The target was a VRR-NUC domain-containing protein from Caudoviricetes.

Target sequence: MATVGRLTPGPRWILWSKKMTATNTKKTRRSEHVEQREFVSWFRKTFDGVRIFAIPNGEARSKSVGLRLAAEGVSKGVPDLFVPEWLWWCEMKQADGGTVSKEQKDWHEYLRWCGYNVSVCHGIEEAQEEARRLYAARHP

Starting nanobody, numbered sequentially along the chain: QVQLVESGGGLVQPGGRLRLSCAASGFTKEIPRMQWYRQSPGTERELVAAIGESGKYTDYGDSVKGRFTISRDNAKTTVYLEMNSLKPEDTATYYCSAVDYDGTYWGRGTQVTVSS

Here is the predicted structure of the unmutated complex.
Amino acid sequence: MATVGRLTPGPRWILWSKKMTATNTKKTRRSEHVEQREFVSWFRKTFDGVRIFAIPNGEARSKSVGLRLAAEGVSKGVPDLFVPEWLWWCEMKQADGGTVSKEQKDWHEYLRWCGYNVSVCHGIEEAQEEARRLYAARHP
Amino acid sequence: QVQLVESGGGLVQPGGRLRLSCAASGFTKEIPRMQWYRQSPGTERELVAAIGESGKYTDYGDSVKGRFTISRDNAKTTVYLEMNSLKPEDTATYYCSAVDYDGTYWGRGTQVTVSS
């Protein structure tokens, strides 16, 4: 395999950005749902004919509804989005915070073992970058 | 830059054993699913064993099942193949492989020869 080149940002830029972010900005966090909705809309416009759908997990629900859905096969930790043509599962997280739960980590390993691509994307921009990367890999 | 370096090959008599190692370096994330392949001259590479990123999931080619064991030590970023009850049919170049979003990485291979 060929050696892959790398790009690194300079140290002064990294330090300068951290200081400025820490002192000047309190931004309203975008919900994970907003990031996901915008990504799905963008995805469908960008990759016409490639299907994407969501797994409805993480919704607030009563205890009785939750137990019924679990009995019907809903599993905690399944990634948020699937693109069948690309064999791609995408776990959407907030741009500046979300962590991968133990259940999600277990599902990610299992799915990769089965041969799927699995990505954890913090915000729409990471998800778009990942989608473009996967598209490029399939169309060299 | 990603490198996979195999070691532990050699000449062994039938019924013998060997332990192959694959040292991985240059990954910027956790080391992914890892695999051992082998190839004899004039043949296609064949899958020998595979192991998931935590070591929880493993799989083996039918011809080596029960004789070979794949394992990993993520603290050392190393994957192992313990080969027991070796047969002349196991003679091949053994390659370590990793699959990541960028593609497939291969080591240079290590020779295993099983001969009387």
């Amino acid at each position: 395999m060929a050696t892959v080149g790398r790009l690194t940002p300079g140290p002064r830029w990294i330090l300068w950005s951290k200081k400025m972010t820490a002192t000047n900005t309190k931004k309203t966090r975008r919900s994970e749902h907003v990031e996901q909705r915008e990504f799905v809309s963008w995805f469908r416009k960008t990759f016409d004919g490639v299907r994407i759908f969501a797994i409805p997990n993480g919704e607030a629900r009563s205890k009785s509804v939750g137990l019924r859905l679990a009995a019907e096969g809903v599993s905690k930790g399944v990634p948020d989005l699937f693109v069948p043509e690309w064999l791609w599962w995408c776990e959407m997280k907030q741009a500046d915070g979300g962590t991968v739960s133990k259940e999600q980590k277990d599902w990610h390993e299992y799915l990769r073992w089965c041969g799927y691509n699995v990505s954890v994307c913090h915000g729409i921009e990471e998800a778009q970058e990942e989608a473009r990367r996967l598209y490029a890999a399939r169309h060299p | 830059q990603v490198q996979l370096v195999e070691s532990g090959g050699g000449l062994v008599q039938p019924g013998g054993r060997l332990r192959l190692s694959c040292a991985a370096s240059g990954f910027t994330k956790e080391i992914p699913r890892m695999q051992w392949y082998r190839q004899s001259p004039g043949t296609e590479r064949e899958l020998v064993a595979a192991i998931g990123e935590s070591g929880k999931y493993t799989d083996y080619g039918d011809s080596v099942k029960g004789r070979f064991t794949i394992s990993r030590d993520n603290a050392k970023t190393t994957v192992y193949l313990e080969m027991n009850s070796l047969k002349p049919e196991d003679t091949a170049t053994y390659y370590c492989s990793a699959v990541d979003y960028d593609g497939t990485y291969w080591g240079r291979g290590t020779q295993v020869t099983v001969s009387s």

All structures were predicted, and the effect of each replacement was inferred from the computed interface rather than measured.

## Candidate 1

In the binder, tyrosine 57 was changed to phenylalanine and tyrosine 101 to proline, and predicted affinity was essentially unchanged. In CDR2, Phe57 lay against target Glu109, Tyr110 and Trp113 just as the tyrosine had, suggesting that the hydroxyl was dispensable. In CDR3, Pro101 only grazed target Arg133, on which Tyr101 had rested. The starting design remained the running best.

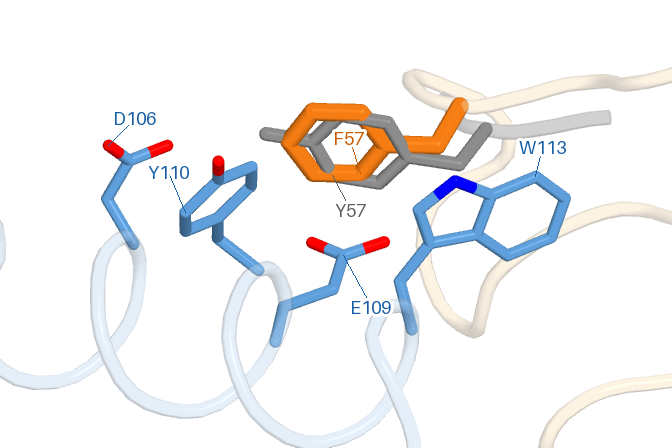
Binder tyrosine 57 (gray) to phenylalanine (orange), with target Asp106, Glu109, Tyr110 and Trp113 (blue). Dashes in these pictures mark polar contacts in a single prediction; the text goes by what most predictions agree on, which may be fewer bonds.

## Candidate 2

Changing binder aspartate 59 to tryptophan and tyrosine 101 to alanine was computed to be neutral. Trp59 in CDR2 met target Trp113, as the much smaller aspartate had, while Ala101 only brushed target Asn117 and Arg133. The Tyr101 ring thus appeared to contribute little in this pose. Neither replacement was kept.

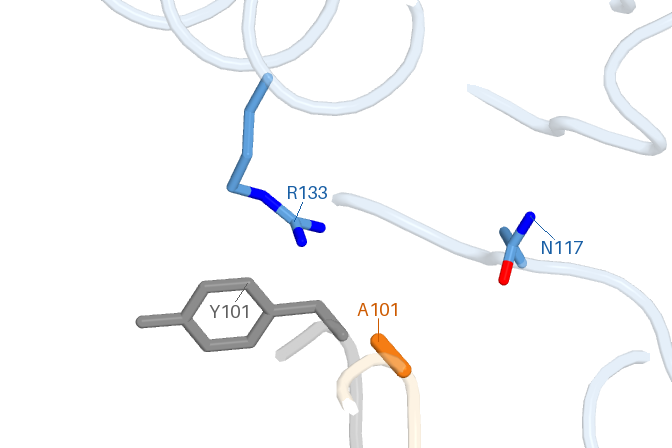
Binder tyrosine 101 to alanine, with target Asn117 and Arg133.

## Candidate 3

With binder tyrosine 57 and glycine 103 both changed to aspartate, predicted affinity was far lower, and the pair was discarded. No reliable pose emerged. Gly103 in CDR3 had made no stable contact, so the likelier cause was position 57, where an aromatic ring gave way to a negative charge beside target Glu109.

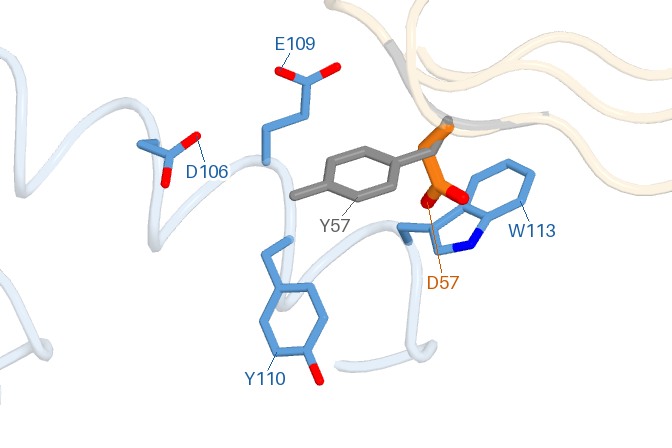
Binder tyrosine 57 to aspartate, superimposed on the earlier pose, with target Asp106, Glu109, Tyr110 and Trp113.

## Candidate 4

The binder replacements glycine 103 to alanine and tyrosine 105 to asparagine left predicted affinity about the same. Neither CDR3 position engaged the target steadily before or after. Binder Tyr101 gained a hydrogen bond to target Glu130 without evident benefit, and the starting design was retained.

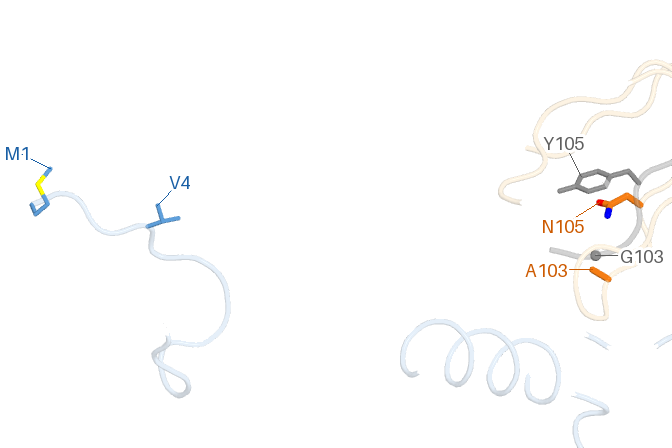
Binder tyrosine 105 to asparagine and glycine 103 to alanine, with target Met1 and Val4.

## Candidate 5

On its own, binder tyrosine 57 to alanine was expected to reduce affinity greatly. The nanobody could no longer be placed with confidence, and the replacement was dropped. A methyl group presumably could not cover target Glu109, Tyr110 and Trp113 as the tyrosine had. Given the tolerance of phenylalanine, this pointed to the ring as an anchor of the interface.

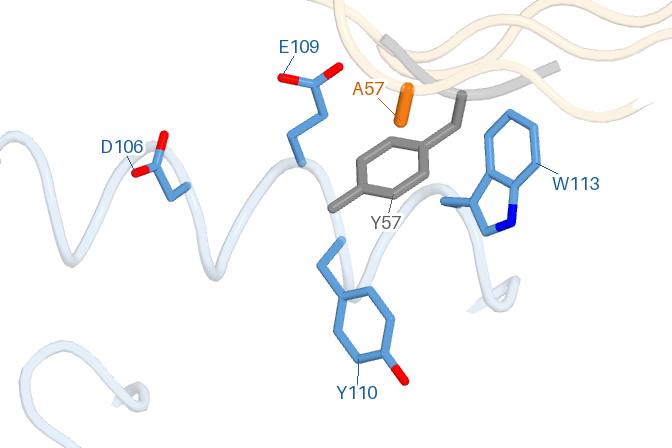
Binder tyrosine 57 to alanine, with target Asp106, Glu109, Tyr110 and Trp113.

## Candidate 6

Changing binder glycine 52 to serine was expected to enhance affinity. The CDR2 glycine had scarcely reached target Glu109 and Trp113, whereas serine, in a shifted pose, sat against both and hydrogen-bonded to Glu109. A small polar side chain seemed to fill the available space while offering the glutamate a partner. This candidate became the running best.

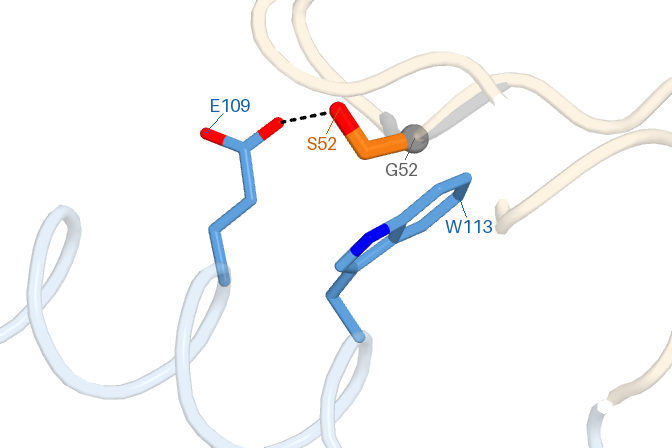
Binder glycine 52 to serine, with target Glu109 and Trp113 and the old binder superimposed on the new pose.

## Candidate 7

Binder glutamate 30 to leucine and proline 32 to glutamate together raised predicted affinity. Neither CDR1 position had previously held a steady contact. Glu32 now lay along target Arg112 and formed a salt bridge with it, while Leu30 only skimmed that residue. As the pose moved, binder Glu53 lost its own bridge to Arg112, and binder Tyr101 lost a backbone hydrogen bond to target Arg133. The new charge pair was the more plausible source of the gain, although it was not tested alone. Both replacements were carried forward.

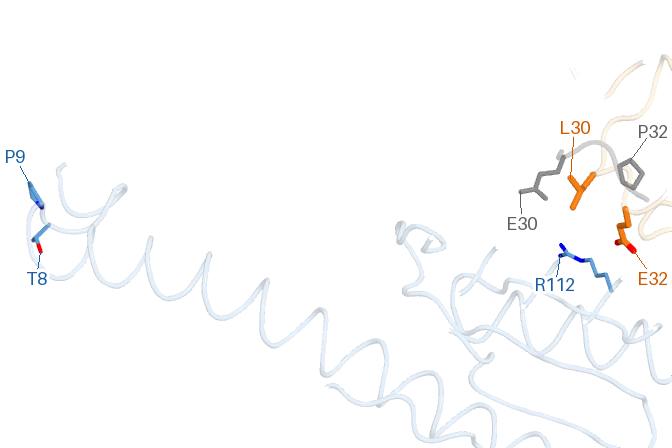
Binder proline 32 to glutamate and glutamate 30 to leucine, with target Thr8, Pro9 and Arg112.

## Candidate 8

Returning binder serine 52 to glycine while changing tyrosine 101 to proline gave a candidate level with the running best by the score. Gly52 lost the hydrogen bond to target Glu109 and hardly met Trp113. Tyr101 had been hydrogen-bonded to target Ser119, Glu130 and Arg133, whereas proline made only a backbone bond to Arg133. The pose shifted, however, bringing binder Leu30 against target Arg112 and letting binder Glu53 trade its backbone bond to Glu109 for a salt bridge with Arg112. These gains may have offset the losses. The running best kept Ser52 and Tyr101.

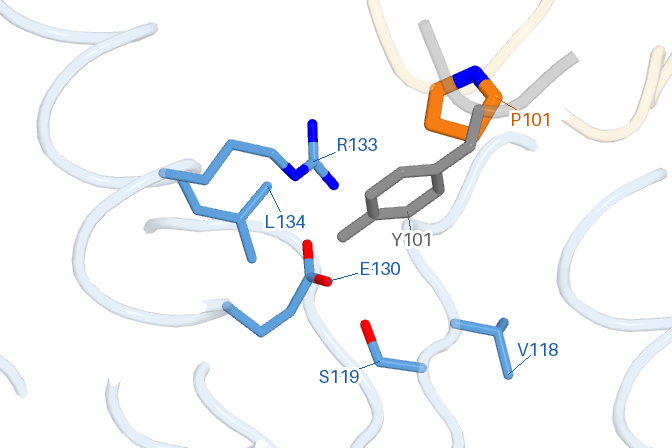
Binder tyrosine 101 to proline, with target Val118, Ser119, Glu130, Arg133 and Leu134.

## Candidate 9

A nanobody carrying serine 52 to alanine and tyrosine 57 to leucine was expected to be a weaker binder and was set aside. Ala52 still touched target Glu109 and Trp113 but lacked the hydrogen bond, and Leu57 reached those two residues but no longer target Tyr110. In the altered pose, binder Asp59 also parted from Trp113. The missing serine hydroxyl, the missing ring or both could have been responsible.

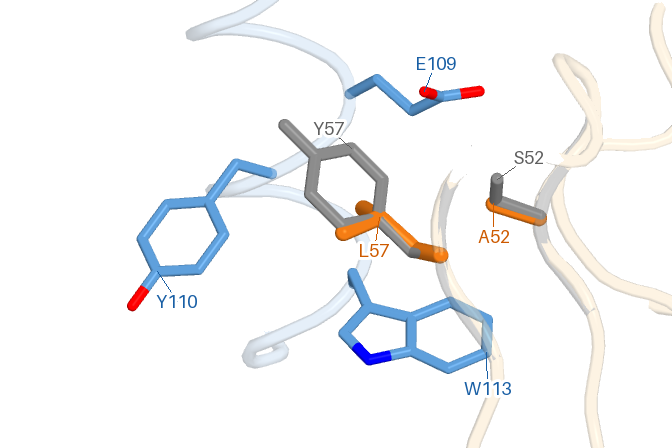
Binder tyrosine 57 to leucine and serine 52 to alanine, with target Glu109, Tyr110 and Trp113 and the old binder superimposed on the new pose.

## Candidate 10

Binder serine 54 to threonine, combined with aspartate 100 to isoleucine, was computed to be favorable. Thr54 in CDR2 preserved both of serine's hydrogen bonds to target Glu109 and added close contact with it, consistent with its extra methyl group. Position 100 in CDR3 had no stable contact in either form, but neighboring Tyr101 exchanged hydrogen bonds to target Glu130 and Arg133 for a backbone bond to Arg133. An indirect contribution from Ile100 therefore remained possible. Both replacements entered the running best.

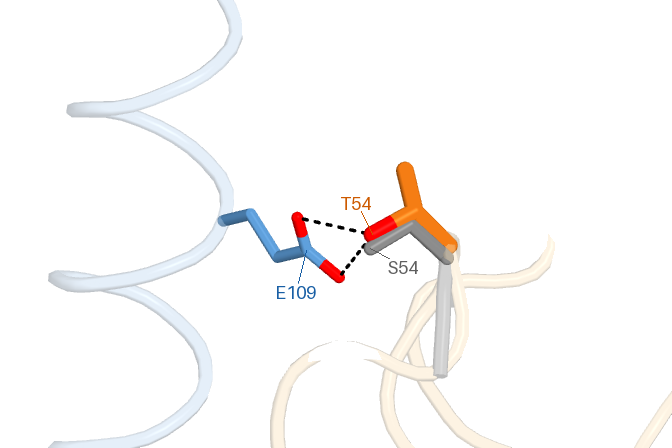
Binder serine 54 to threonine, with target Glu109.

## Candidate 11

Changing binder glutamate 53 and tyrosine 57 both to tryptophan was far inferior by the score, and neither change was kept. Trp53 retained a backbone hydrogen bond to target Glu109 but no longer rested against it, while Trp57 met the same three target residues as tyrosine. Binder Leu30 gained contact with target Arg112, and binder Tyr101 lost its backbone bond to target Arg133. These modest differences did not explain so large a decline.

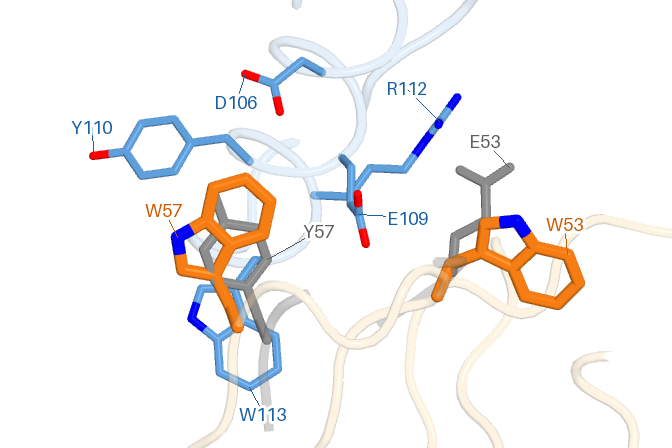
Binder tyrosine 57 and glutamate 53 to tryptophan, with target Asp106, Glu109, Tyr110, Arg112 and Trp113.

## Candidate 12

Binder arginine 33 to phenylalanine and serine 52 to lysine were together expected to reduce affinity sharply. The candidate had no dependable pose and was rejected. Arg33 in CDR1 and Ser52 had both adjoined target Trp113, with the serine also bonded to target Glu109. A long lysine may not have fitted the serine's space, but the loss of Arg33 could also have mattered.

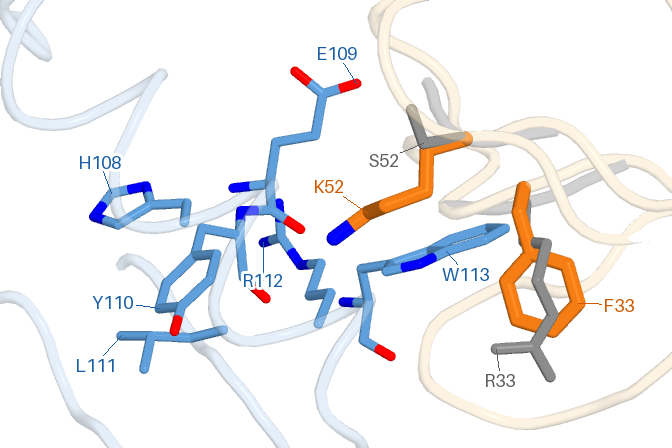
Binder arginine 33 to phenylalanine and serine 52 to lysine, superimposed on the earlier pose, with target His108 through Trp113.

## Candidate 13

After binder lysine 29 was changed to asparagine and tyrosine 101 to arginine, predicted affinity was higher. Position 29 in CDR1 made no steady contact either way. In a shifted pose, Arg101 kept the tyrosine's contact and backbone hydrogen bond with target Arg133 and added a salt bridge to target Glu130. That attraction apparently outweighed the closeness of the two positive arginines. The running best took on both replacements.

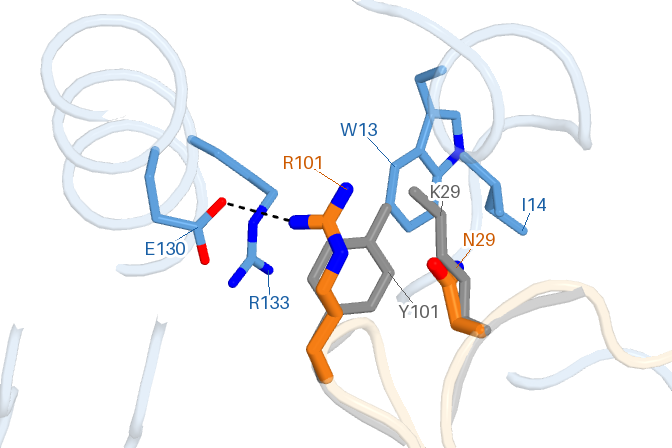
Binder tyrosine 101 to arginine and lysine 29 to asparagine, with target Trp13, Ile14, Glu130 and Arg133 and the old binder superimposed on the new pose.

## Candidate 14

Pairing binder threonine 28 to leucine with tyrosine 105 to arginine was computed to be unfavorable, so the running best stood. Position 28 in CDR1 had no stable contact before or after. Tyr105 had leaned on Val4 in a target loop, and this contact vanished with arginine as the pose shifted. A charged side chain was probably a poorer match for the nonpolar valine, though an indirect effect of Leu28 was not excluded.

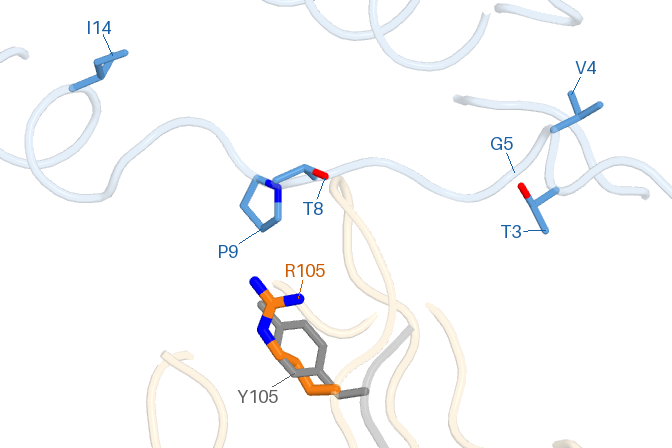
Binder tyrosine 105 to arginine, with target Thr3, Val4, Gly5, Thr8, Pro9 and Ile14.

## Candidate 15

The single binder replacement arginine 101 to methionine lowered predicted affinity. The pose changed, and methionine settled against target Arg12, giving up arginine's interactions with target Glu130 and Arg133. Since methionine is also long and flexible but uncharged, the result supported a role for the salt bridge. Arg101 was retained.

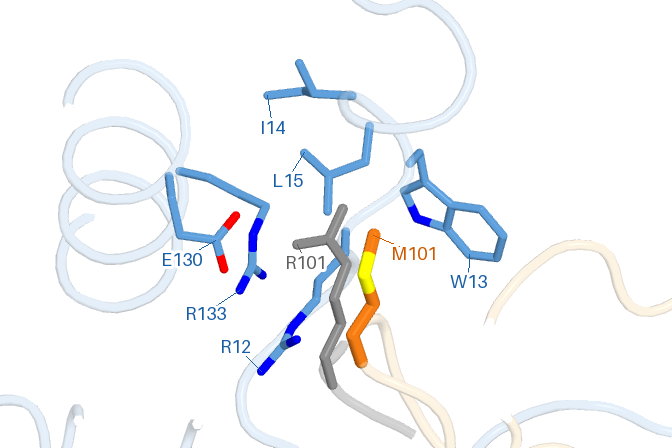
Binder arginine 101 to methionine, with target Arg12 through Leu15, Glu130 and Arg133.

## Candidate 16

With isoleucine 51 changed to glutamine and serine 52 to tyrosine, the nanobody was expected to be a much weaker binder. Its placement was uncertain, and it was not carried forward. Ile51 in CDR2 had made only glancing contact with target Trp113, whereas Ser52 had fitted against both Trp113 and target Glu109. Crowding by the tyrosine was a reasonable explanation, although a polar residue at position 51 might also have unsettled the loop.

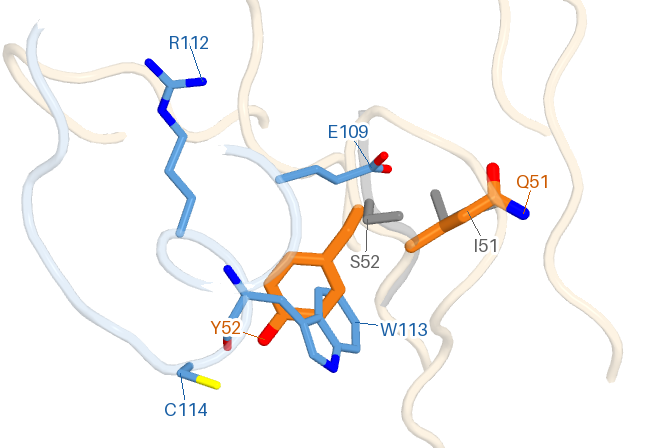
Binder serine 52 to tyrosine and isoleucine 51 to glutamine, superimposed on the earlier pose, with target Glu109, Arg112, Trp113 and Cys114.

## Candidate 17

Binder serine 52 to isoleucine together with arginine 101 to tryptophan was computed to be strongly unfavorable. No trustworthy pose was obtained. Bulky hydrophobic groups had replaced both the hydroxyl that bonded to target Glu109 and the charge that paired with target Glu130, and either change might have contributed. The running best was unchanged.

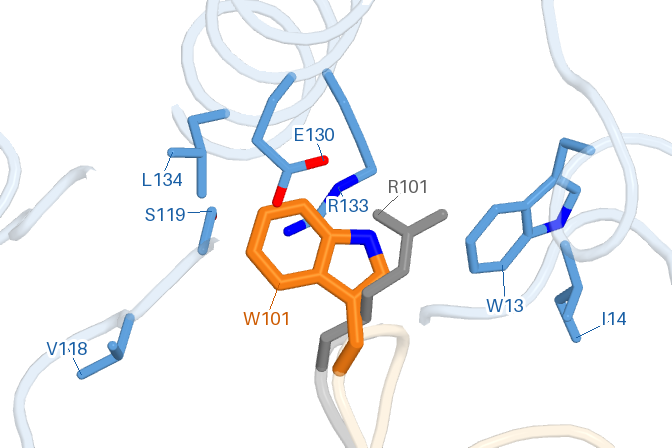
Binder arginine 101 to tryptophan, superimposed on the earlier pose, with target residues including Trp13, Ser119, Glu130 and Arg133.

## The final design and the target's preferences

Candidate 13 was the best overall, with a predicted affinity far higher than that of the starting nanobody and a confidently modelled interface. It differed from the start at Asn29, Leu30, Glu32, Ser52, Thr54, Ile100 and Arg101.

Final sequence: QVQLVESGGGLVQPGGRLRLSCAASGFTNLIERMQWYRQSPGTERELVAAISETGKYTDYGDSVKGRFTISRDNAKTTVYLEMNSLKPEDTATYYCSAVIRDGTYWGRGTQVTVSS

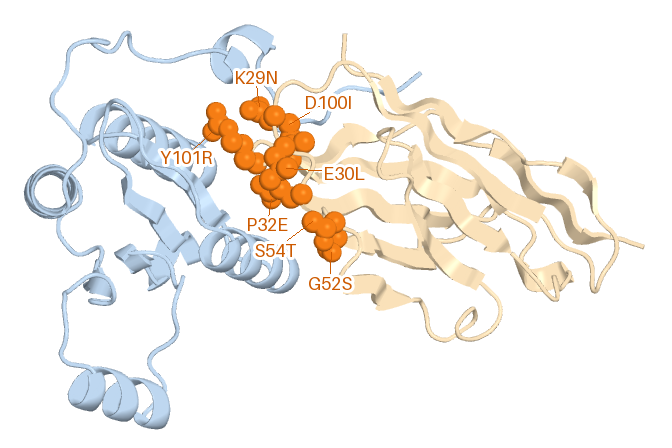
The final complex, with the target in pale blue, the binder in pale orange and side chains that differ from the start as orange spheres.

The predictions favored a binder centered on the helical target surface from Asp106 to Trp113, with CDR2 carrying much of the interface. Binder position 57 was best served by tyrosine or phenylalanine lying across target Glu109, Tyr110 and Trp113. Small hydroxyl-bearing side chains, serine at 52 and threonine at 54, supplied hydrogen bonds to Glu109. Binder Arg33, Ala50 and Asp59 surrounded target Trp113, and binder Lys56 paired with target Asp106, although none of these four was tested alone.

Around this center, the predictions favored complementary charges: binder Glu32 opposite target Arg112 and binder Arg101 opposite target Glu130, accompanied by a bridge from the unaltered binder Asp102 to target Arg133. In the final pose, binder Tyr105 appeared to offer a suitable ring to target Val4.

The predictions argued against a small or acidic residue at binder position 57 and against giving up the positive charge at 101. Leucine and tryptophan at 57, arginine at 105, and lysine, tyrosine and isoleucine at 52 all occurred in candidates with lower predicted affinity, though always alongside a second replacement. Among these, the most consistent warning concerned position 52, where every large side chain tried coincided with the loss of a reliable pose.